Sequence changes in a nanobody modelled against a Bacilli NAD(P)-binding protein

The target was an NAD(P)-binding domain-containing protein from Bacilli.

Target sequence: MKLAILAANGQIARIVENRILNEDQFKDVELTLMLRNSNRLSDLADNPRVTIIEGDLNNPADVEKAVKGQDMVFNAVIDHDDAGHNRPTHNIIDAMKKDGVNRLVLTNLLGIYDEVPGEFGKWNRDTCFGGTVTDDNAAVMSDKLAAESGLDYTTLRLPWLNDRNEVKYTITHKDDEFVGVSGSRQSIADVVLKIVADPTFGSNDSLGIADPNTQGSNRPVY

Starting nanobody, numbered sequentially along the chain: QVQLVESGGGLVQPGGSLRLSCAASGITYGDPIWGWYRQAPGKQRELVARSFPSGTTDYADSVKGRFTISRDNDKSTVYLQMNSLKPEDTAVYYCNILLINLKEMSPRESWGQGTQVTVSS

This is the structural model for those sequences.
Amino acid sequence: MKLAILAANGQIARIVENRILNEDQFKDVELTLMLRNSNRLSDLADNPRVTIIEGDLNNPADVEKAVKGQDMVFNAVIDHDDAGHNRPTHNIIDAMKKDGVNRLVLTNLLGIYDEVPGEFGKWNRDTCFGGTVTDDNAAVMSDKLAAESGLDYTTLRLPWLNDRNEVKYTITHKDDEFVGVSGSRQSIADVVLKIVADPTFGSNDSLGIADPNTQGSNRPVY
Amino acid sequence: QVQLVESGGGLVQPGGSLRLSCAASGITYGDPIWGWYRQAPGKQRELVARSFPSGTTDYADSVKGRFTISRDNDKSTVYLQMNSLKPEDTAVYYCNILLINLKEMSPRESWGQGTQVTVSS
């Protein structure tokens, strides 16, 4: 299996890469890692399962280099490009369609459907969306573009993240209320790896991910 | 490192007014969420007022109509105007800043040392 990871030096991306390269169940997975300032991944450069591409998500040609010939594309960064009208999301979708690559995993955040309940939901809306969830928000639009693309997509709706040394989460789906407020970066990486192990997991779906024990907090849990 | 310094606390009679100030230094990115919290003896710290970069404000029900949060971004300062003070407003008041990085989904929180407000008859 050939997996492209975009924004490949992100903290969640690095956890995913480490588990793929060190766990026996992923021994047949080959990684193409695209990032800016690619020397940050020089520790992986000698691994025969790893190809490193210097590139920028805002550059269509760079994105296509990373996407071509892949079985799955994971973008590890949220598209916050309001000014460029979702250029990263468009570049990924366009390259995948052009090169016949169908399986897409996109990183997004909780609350893009106004699905976070209660007092914390109001806080999250005020913090992430300026008080109202609308299609003018780049993250909201990124999910819509993925869902309307015709690709076999998964949106990962991240909670507020922490670095607790644990894998602990529940998954909610597109029409569900979001459960929890926070989760560890290791927990998010575990969901990505479930999709890598079984590409039908999360197929054409939006997955909310958080530690259910954080439900009821009015603020992120560190 | 963000550092927060509160001022303006003190002793006041019921029905009086105080204005708290909190000046921040070391803010290097983003527009913060400013908060005022208070902690009375034997109680948990509670939110009093909060100001978002959008201009949205939140107030605890117990202070609505009496307290007003405002901010001066040029001075990196937040204020709490407290009017019609009651004995139950007696607490240590803490300034709070939450710096938000939406690319990382990680907040960075800083607290001031607190300023005492005492409302006594």

All structures and binding outcomes were computed, and none was measured.

1. The starting nanobody, serving as the template, received I33→L in CDR1 and L102→S in CDR3. I33 had rested against target W123 and T127, while L102 had contacted target H80, C128 and W160 and hydrogen-bonded to H80 through its backbone. The variant was a heavy loser in predicted binding. No reliable complex emerged. Serine may have been too small and polar to replace leucine, although the two mutations could not be separated.

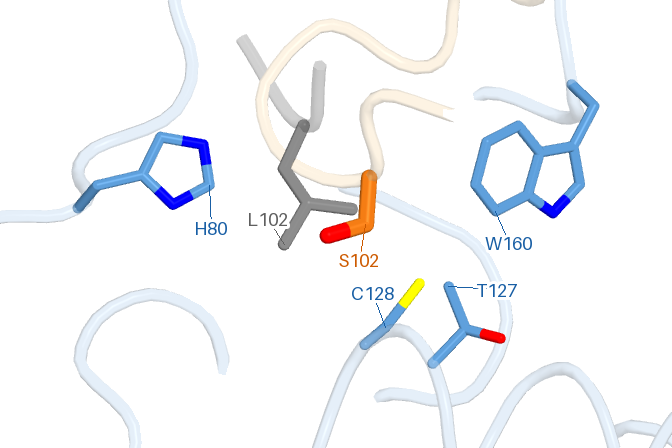
L102→S near target H80, C128 and W160, with the old side chain gray, the new one orange and target residues blue. Each close-up shows one of several predicted models, with close polar atoms joined by dashes; the text counts only contacts that most of the models share.

2. This variant combined R50→A, S106→R and E109→L. In CDR2, R50 had grazed target W123; in CDR3, S106 had hydrogen-bonded to target R185, and E109 had formed a salt bridge with target R219. The computed outcome against the template was a large loss. A50 made no lasting contact, R106 lay near the similarly charged R185, and the new leucine only brushed target Y222. Repulsion and the missing salt bridge plausibly both contributed.

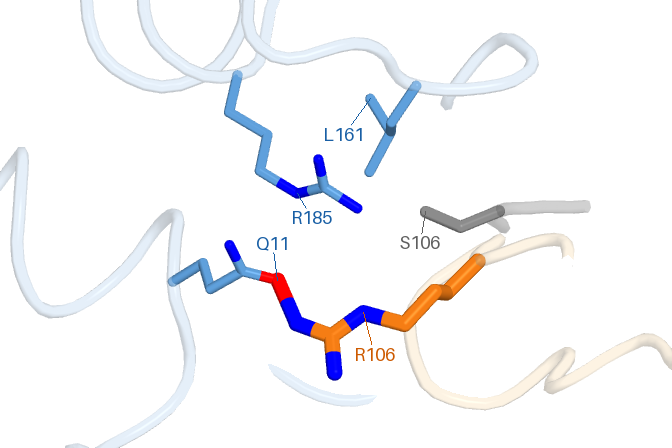
S106→R with target Q11, L161 and R185.

3. The mutations I33→L, L102→G and S106→K altered the residues facing target W123 and T127, the H80/C128/W160 patch, and R185, respectively. The variant was predicted to associate far less readily than the template. Its placement was too uncertain to assign contacts. Glycine removed a nonpolar side chain and lysine added positive charge at a site beside an arginine, either of which might have been costly.

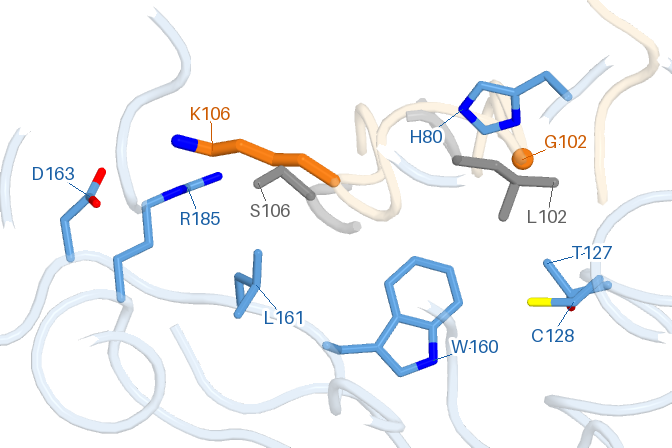
L102→G and S106→K with target H80, C128, W160 and R185.

4. I33→P and I100→H replaced isoleucines that had touched target T127, along with W123 and W160 respectively. They were joined by D58→K in CDR2, where aspartate had paired with target K122 while lying near the like-charged D126. The prediction classed the variant as strongly affinity-reducing. No dependable pose was found, leaving disturbed nonpolar packing and the charge reversal as possible causes.

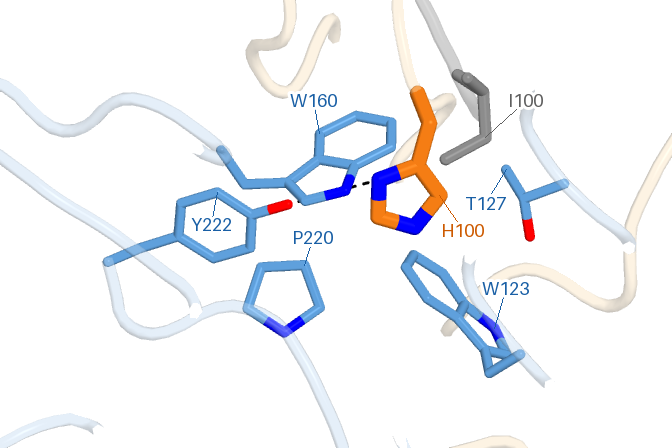
I100→H with target W123, T127 and W160.

5. L102→T was tested alone, at the CDR3 site contacting target H80, C128 and W160. Relative to the template, predicted affinity was sharply lowered. The model could not settle on a complex. This isolated mutation suggested that the patch needed leucine's reach and hydrophobicity, which the shorter, hydroxyl-bearing threonine lacked.

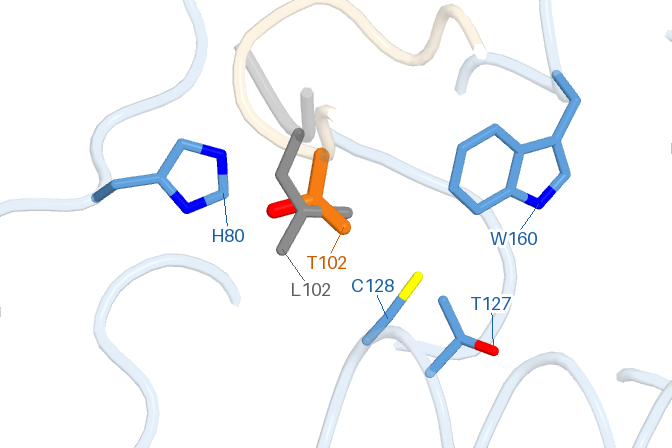
L102→T with target H80, C128 and W160.

6. D58→S and S106→L replaced the binder's partners for target K122 and R185, a salt bridge and a hydrogen bond respectively. In predicted binding, the pair lost by a wide margin. No credible pose remained. Leucine may have been too bulky or nonpolar for position 106, but its effect was confounded with that of D58→S.

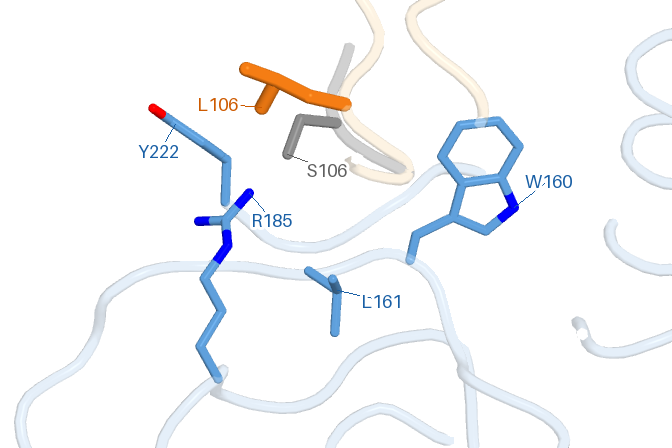
S106→L with target W160, L161 and R185.

7. R50→K was combined with K103→G and E104→W in CDR3. R50 and K103 had lightly touched target W123 and H80 respectively, and the backbone of E104 had hydrogen-bonded to target R185. The computed result was a large loss against the template. K50 still grazed W123, G103 made backbone hydrogen bonds to target I78 and H80, and W104 lay against target A7, G10 and V77. However, binder L102 lost its H80 bond and its contact with target W160, and binder P107 left target P220. The new contacts probably came at the price of displacing the loop.

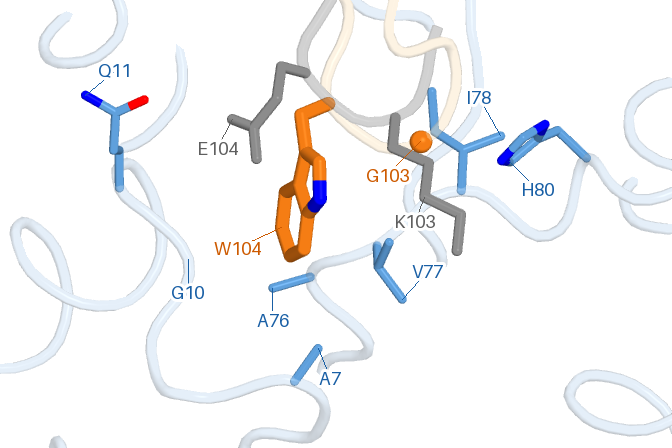
K103→G and E104→W with target A7, G10, V77, I78 and H80.

8. T56→L changed a CDR2 residue that had made only glancing contact with target K122 and D126. This variant was predicted to associate more readily than the template, and replaced it. L56 settled against target D126 and G130, where its longer side chain presumably covered surface that threonine could scarcely reach. The salt bridge between binder D58 and K122 disappeared, suggesting that it was dispensable.

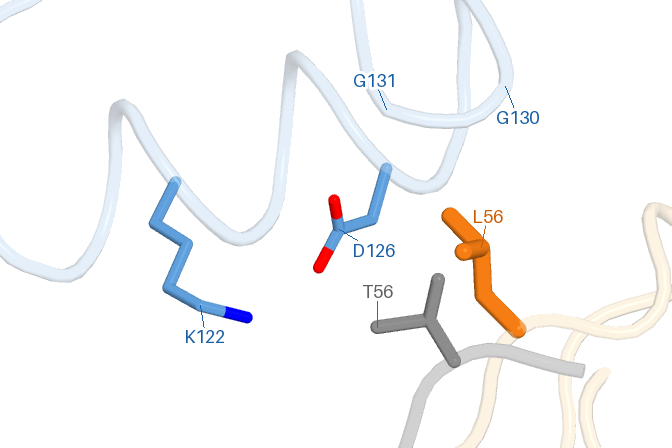
T56→L with target K122, D126, G130 and G131.

9. The template, now carrying L56, received I33→Q, F52→S and L102→A. I33 and the CDR2 residue F52 had both contacted target W123 and T127, F52 also reaching D126, and L102 had lain against target C128 and W160. The variant was computed to be strongly affinity-reducing. It had no trustworthy pose, probably because several hydrophobic side chains became smaller or more polar at once.

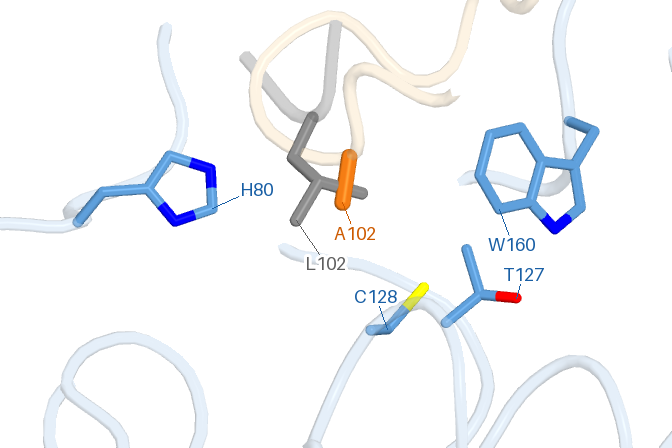
L102→A with target H80, C128 and W160.

10. L98→I, M105→Q and P107→R all fell in CDR3. L98 had touched target W123, and P107 target W160, P220 and Y222. M105 had nestled among target I78, L109, L158, W160 and L161, with a backbone hydrogen bond to L161. Predicted affinity fell far below that of the template. No binding mode could be assigned. Placing an amide and a charge against largely nonpolar surfaces was a likely cause, although no mutation was isolated.

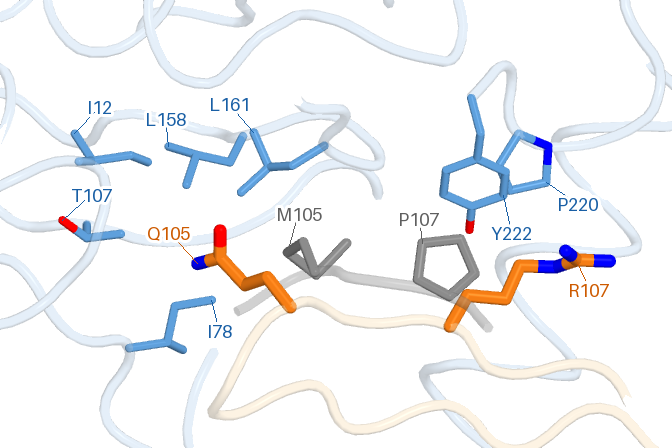
M105→Q and P107→R with target I78, L158, L161, P220 and Y222.

11. E104→F replaced a glutamate that, in this template, hydrogen-bonded to target Q11. The mutation was a loser for predicted binding. F104 and binder K103 both met target V77, while binder I100 lost target T127 and binder L102 lost target W160. As in the tryptophan variant, an aromatic ring here seemed to draw the loop toward V77 at the expense of existing packing.

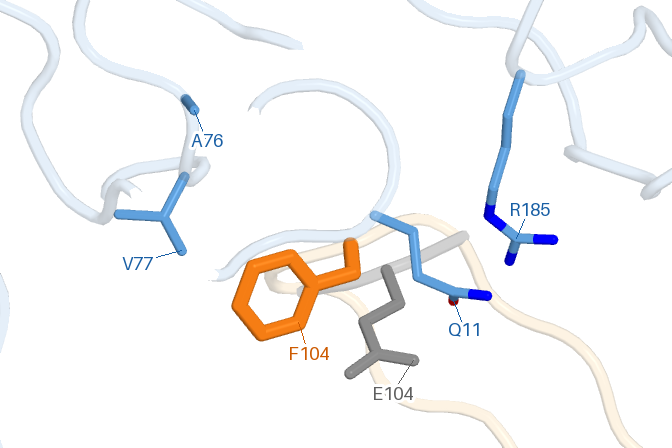
E104→F with target Q11, V77 and R185.

12. I33→A and L56→P altered residues resting on target W123 and T127, and on D126 and G130, respectively. The modelled outcome was a large loss relative to the template. A33 had no persistent contact, P56 kept only D126, and binder I100 separated from target W160. Binder D58 regained its salt bridge to target K122, which apparently could not compensate for the reduced packing.

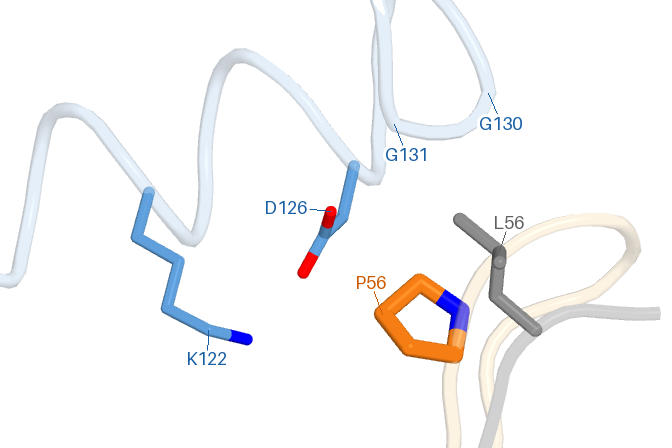
L56→P with target K122, D126, G130 and G131.

13. S106→G removed the side chain of the CDR3 serine that had hydrogen-bonded to target R185. The variant was expected to associate much less readily than the template. Its position on the target was unresolved. Since variants with larger residues here had also fared poorly, serine may have offered a useful combination of small size, polarity and less backbone freedom than glycine.

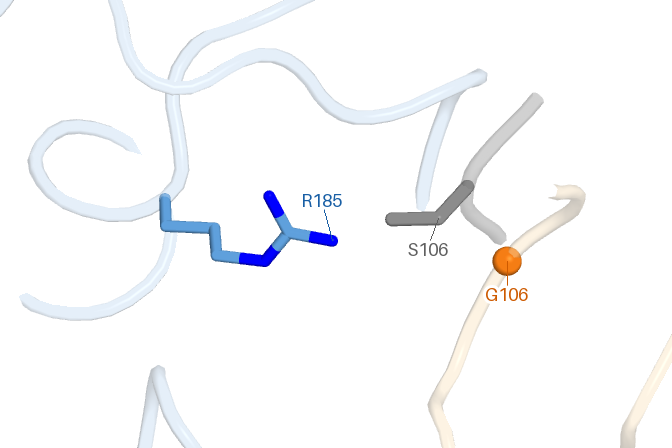
S106→G with target R185.

14. D58→Y was paired with N96→R at the base of CDR3. The original residues had only skimmed target K122 and R219, respectively. The predicted classification was strongly affinity-reducing. Neither new side chain held a contact, while binder K103 gained target V77 and binder L102 lost target W160. These shifts hinted at an indirect effect on CDR3, but the contacts did not explain the size of the loss.

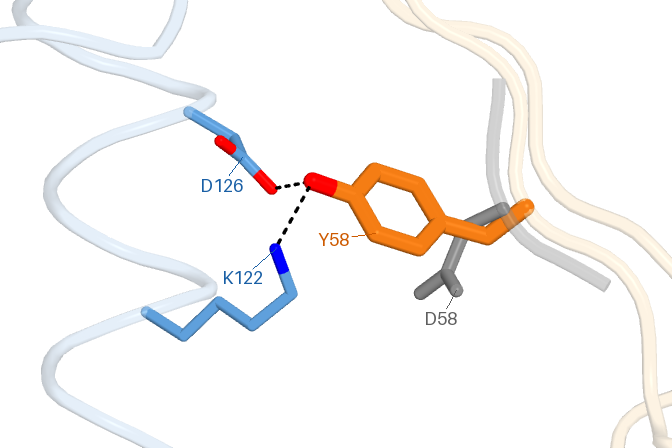
D58→Y with target K122 and D126.

15. I33→L was combined with P107→L. I33 had contacted target W123 and T127, and P107 target W160, P220 and Y222. Predicted affinity was raised, and the variant became the template. L33 retained only W123, L107 kept proline's partners, and binder M105 gained target P159. Binder L98 left W123, and the hydrogen bonds from binder L102 and S106 to target H80 and R185 disappeared, so neither bond seemed essential. Leucine may have fitted the aromatic surface better than proline, but credit belonged to the pair. The earlier losses involving I33→L more likely arose from its accompanying mutations.

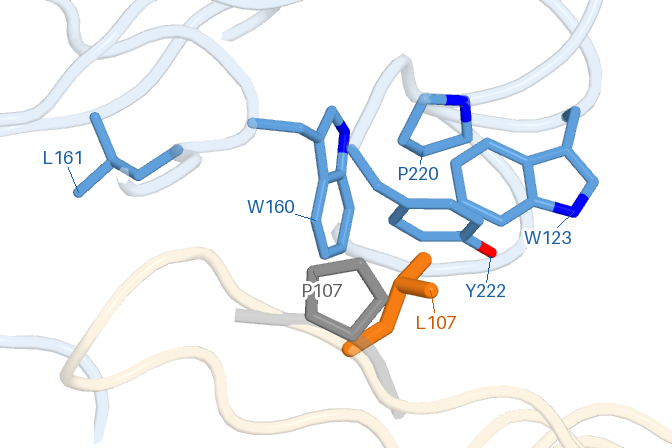
P107→L with target W160, P220 and Y222.

16. P32→K, S54→A and K103→R spanned the three CDRs. P32 had made no stable contact, S54 had grazed target D126 and G130, and K103 had formed a salt bridge with target D81. The combination was a winner for predicted binding and was retained. K32 remained without a steady partner, and A54 brushed G130. R103 exchanged D81 for packing against target V77 and a backbone hydrogen bond to target I78. This may have seated CDR3 better, although similar contacts had appeared in losing variants and no mutation was tested alone.

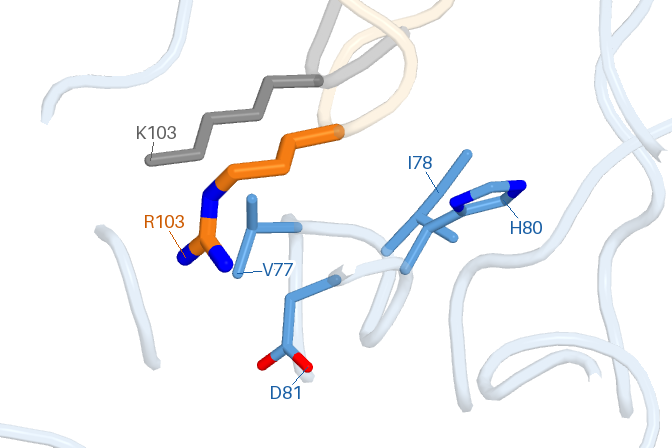
K103→R with target V77, I78, H80 and D81.

The best design carried P32→K, I33→L, S54→A, T56→L, K103→R and P107→L. It was predicted to bind far better than the starting nanobody, with a confidently modelled interface.

Final sequence: QVQLVESGGGLVQPGGSLRLSCAASGITYGDKLWGWYRQAPGKQRELVARSFPAGLTDYADSVKGRFTISRDNDKSTVYLQMNSLKPEDTAVYYCNILLINLREMSLRESWGQGTQVTVSS

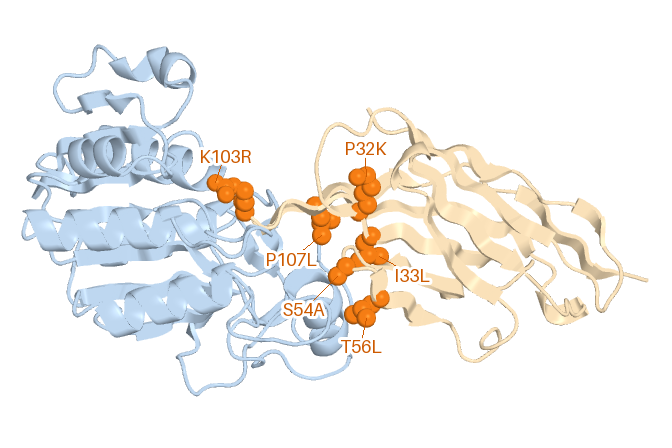
The final complex, with the target pale blue, the binder pale orange and side chains that differ from the start shown as orange spheres.

Overall, the predictions favored a largely hydrophobic interface built around target W160. Binder I100, L102, M105 and L107 all met this residue, with L102 extending to target H80 and C128, M105 to target I78, L109, L158 and L161, and L107 to target P220 and Y222. The target helix bearing W123, D126 and T127 suited the large nonpolar binder residues L33, F52 and L56. The best design also kept serine at 106, arginine at 103 against target V77 and I78, and glutamate at 109 paired with target R219. Single mutations supported leucine at 56 and 102 and serine at 106 most directly; the other preferences rested on contacts and combined changes.

The predictions argued against small or polar residues at binder position 102, aromatic rings at 104 and replacement of S106. With less certainty, they disfavored polar or charged residues at 105 and 107, and new contacts gained at the cost of packing on target W160.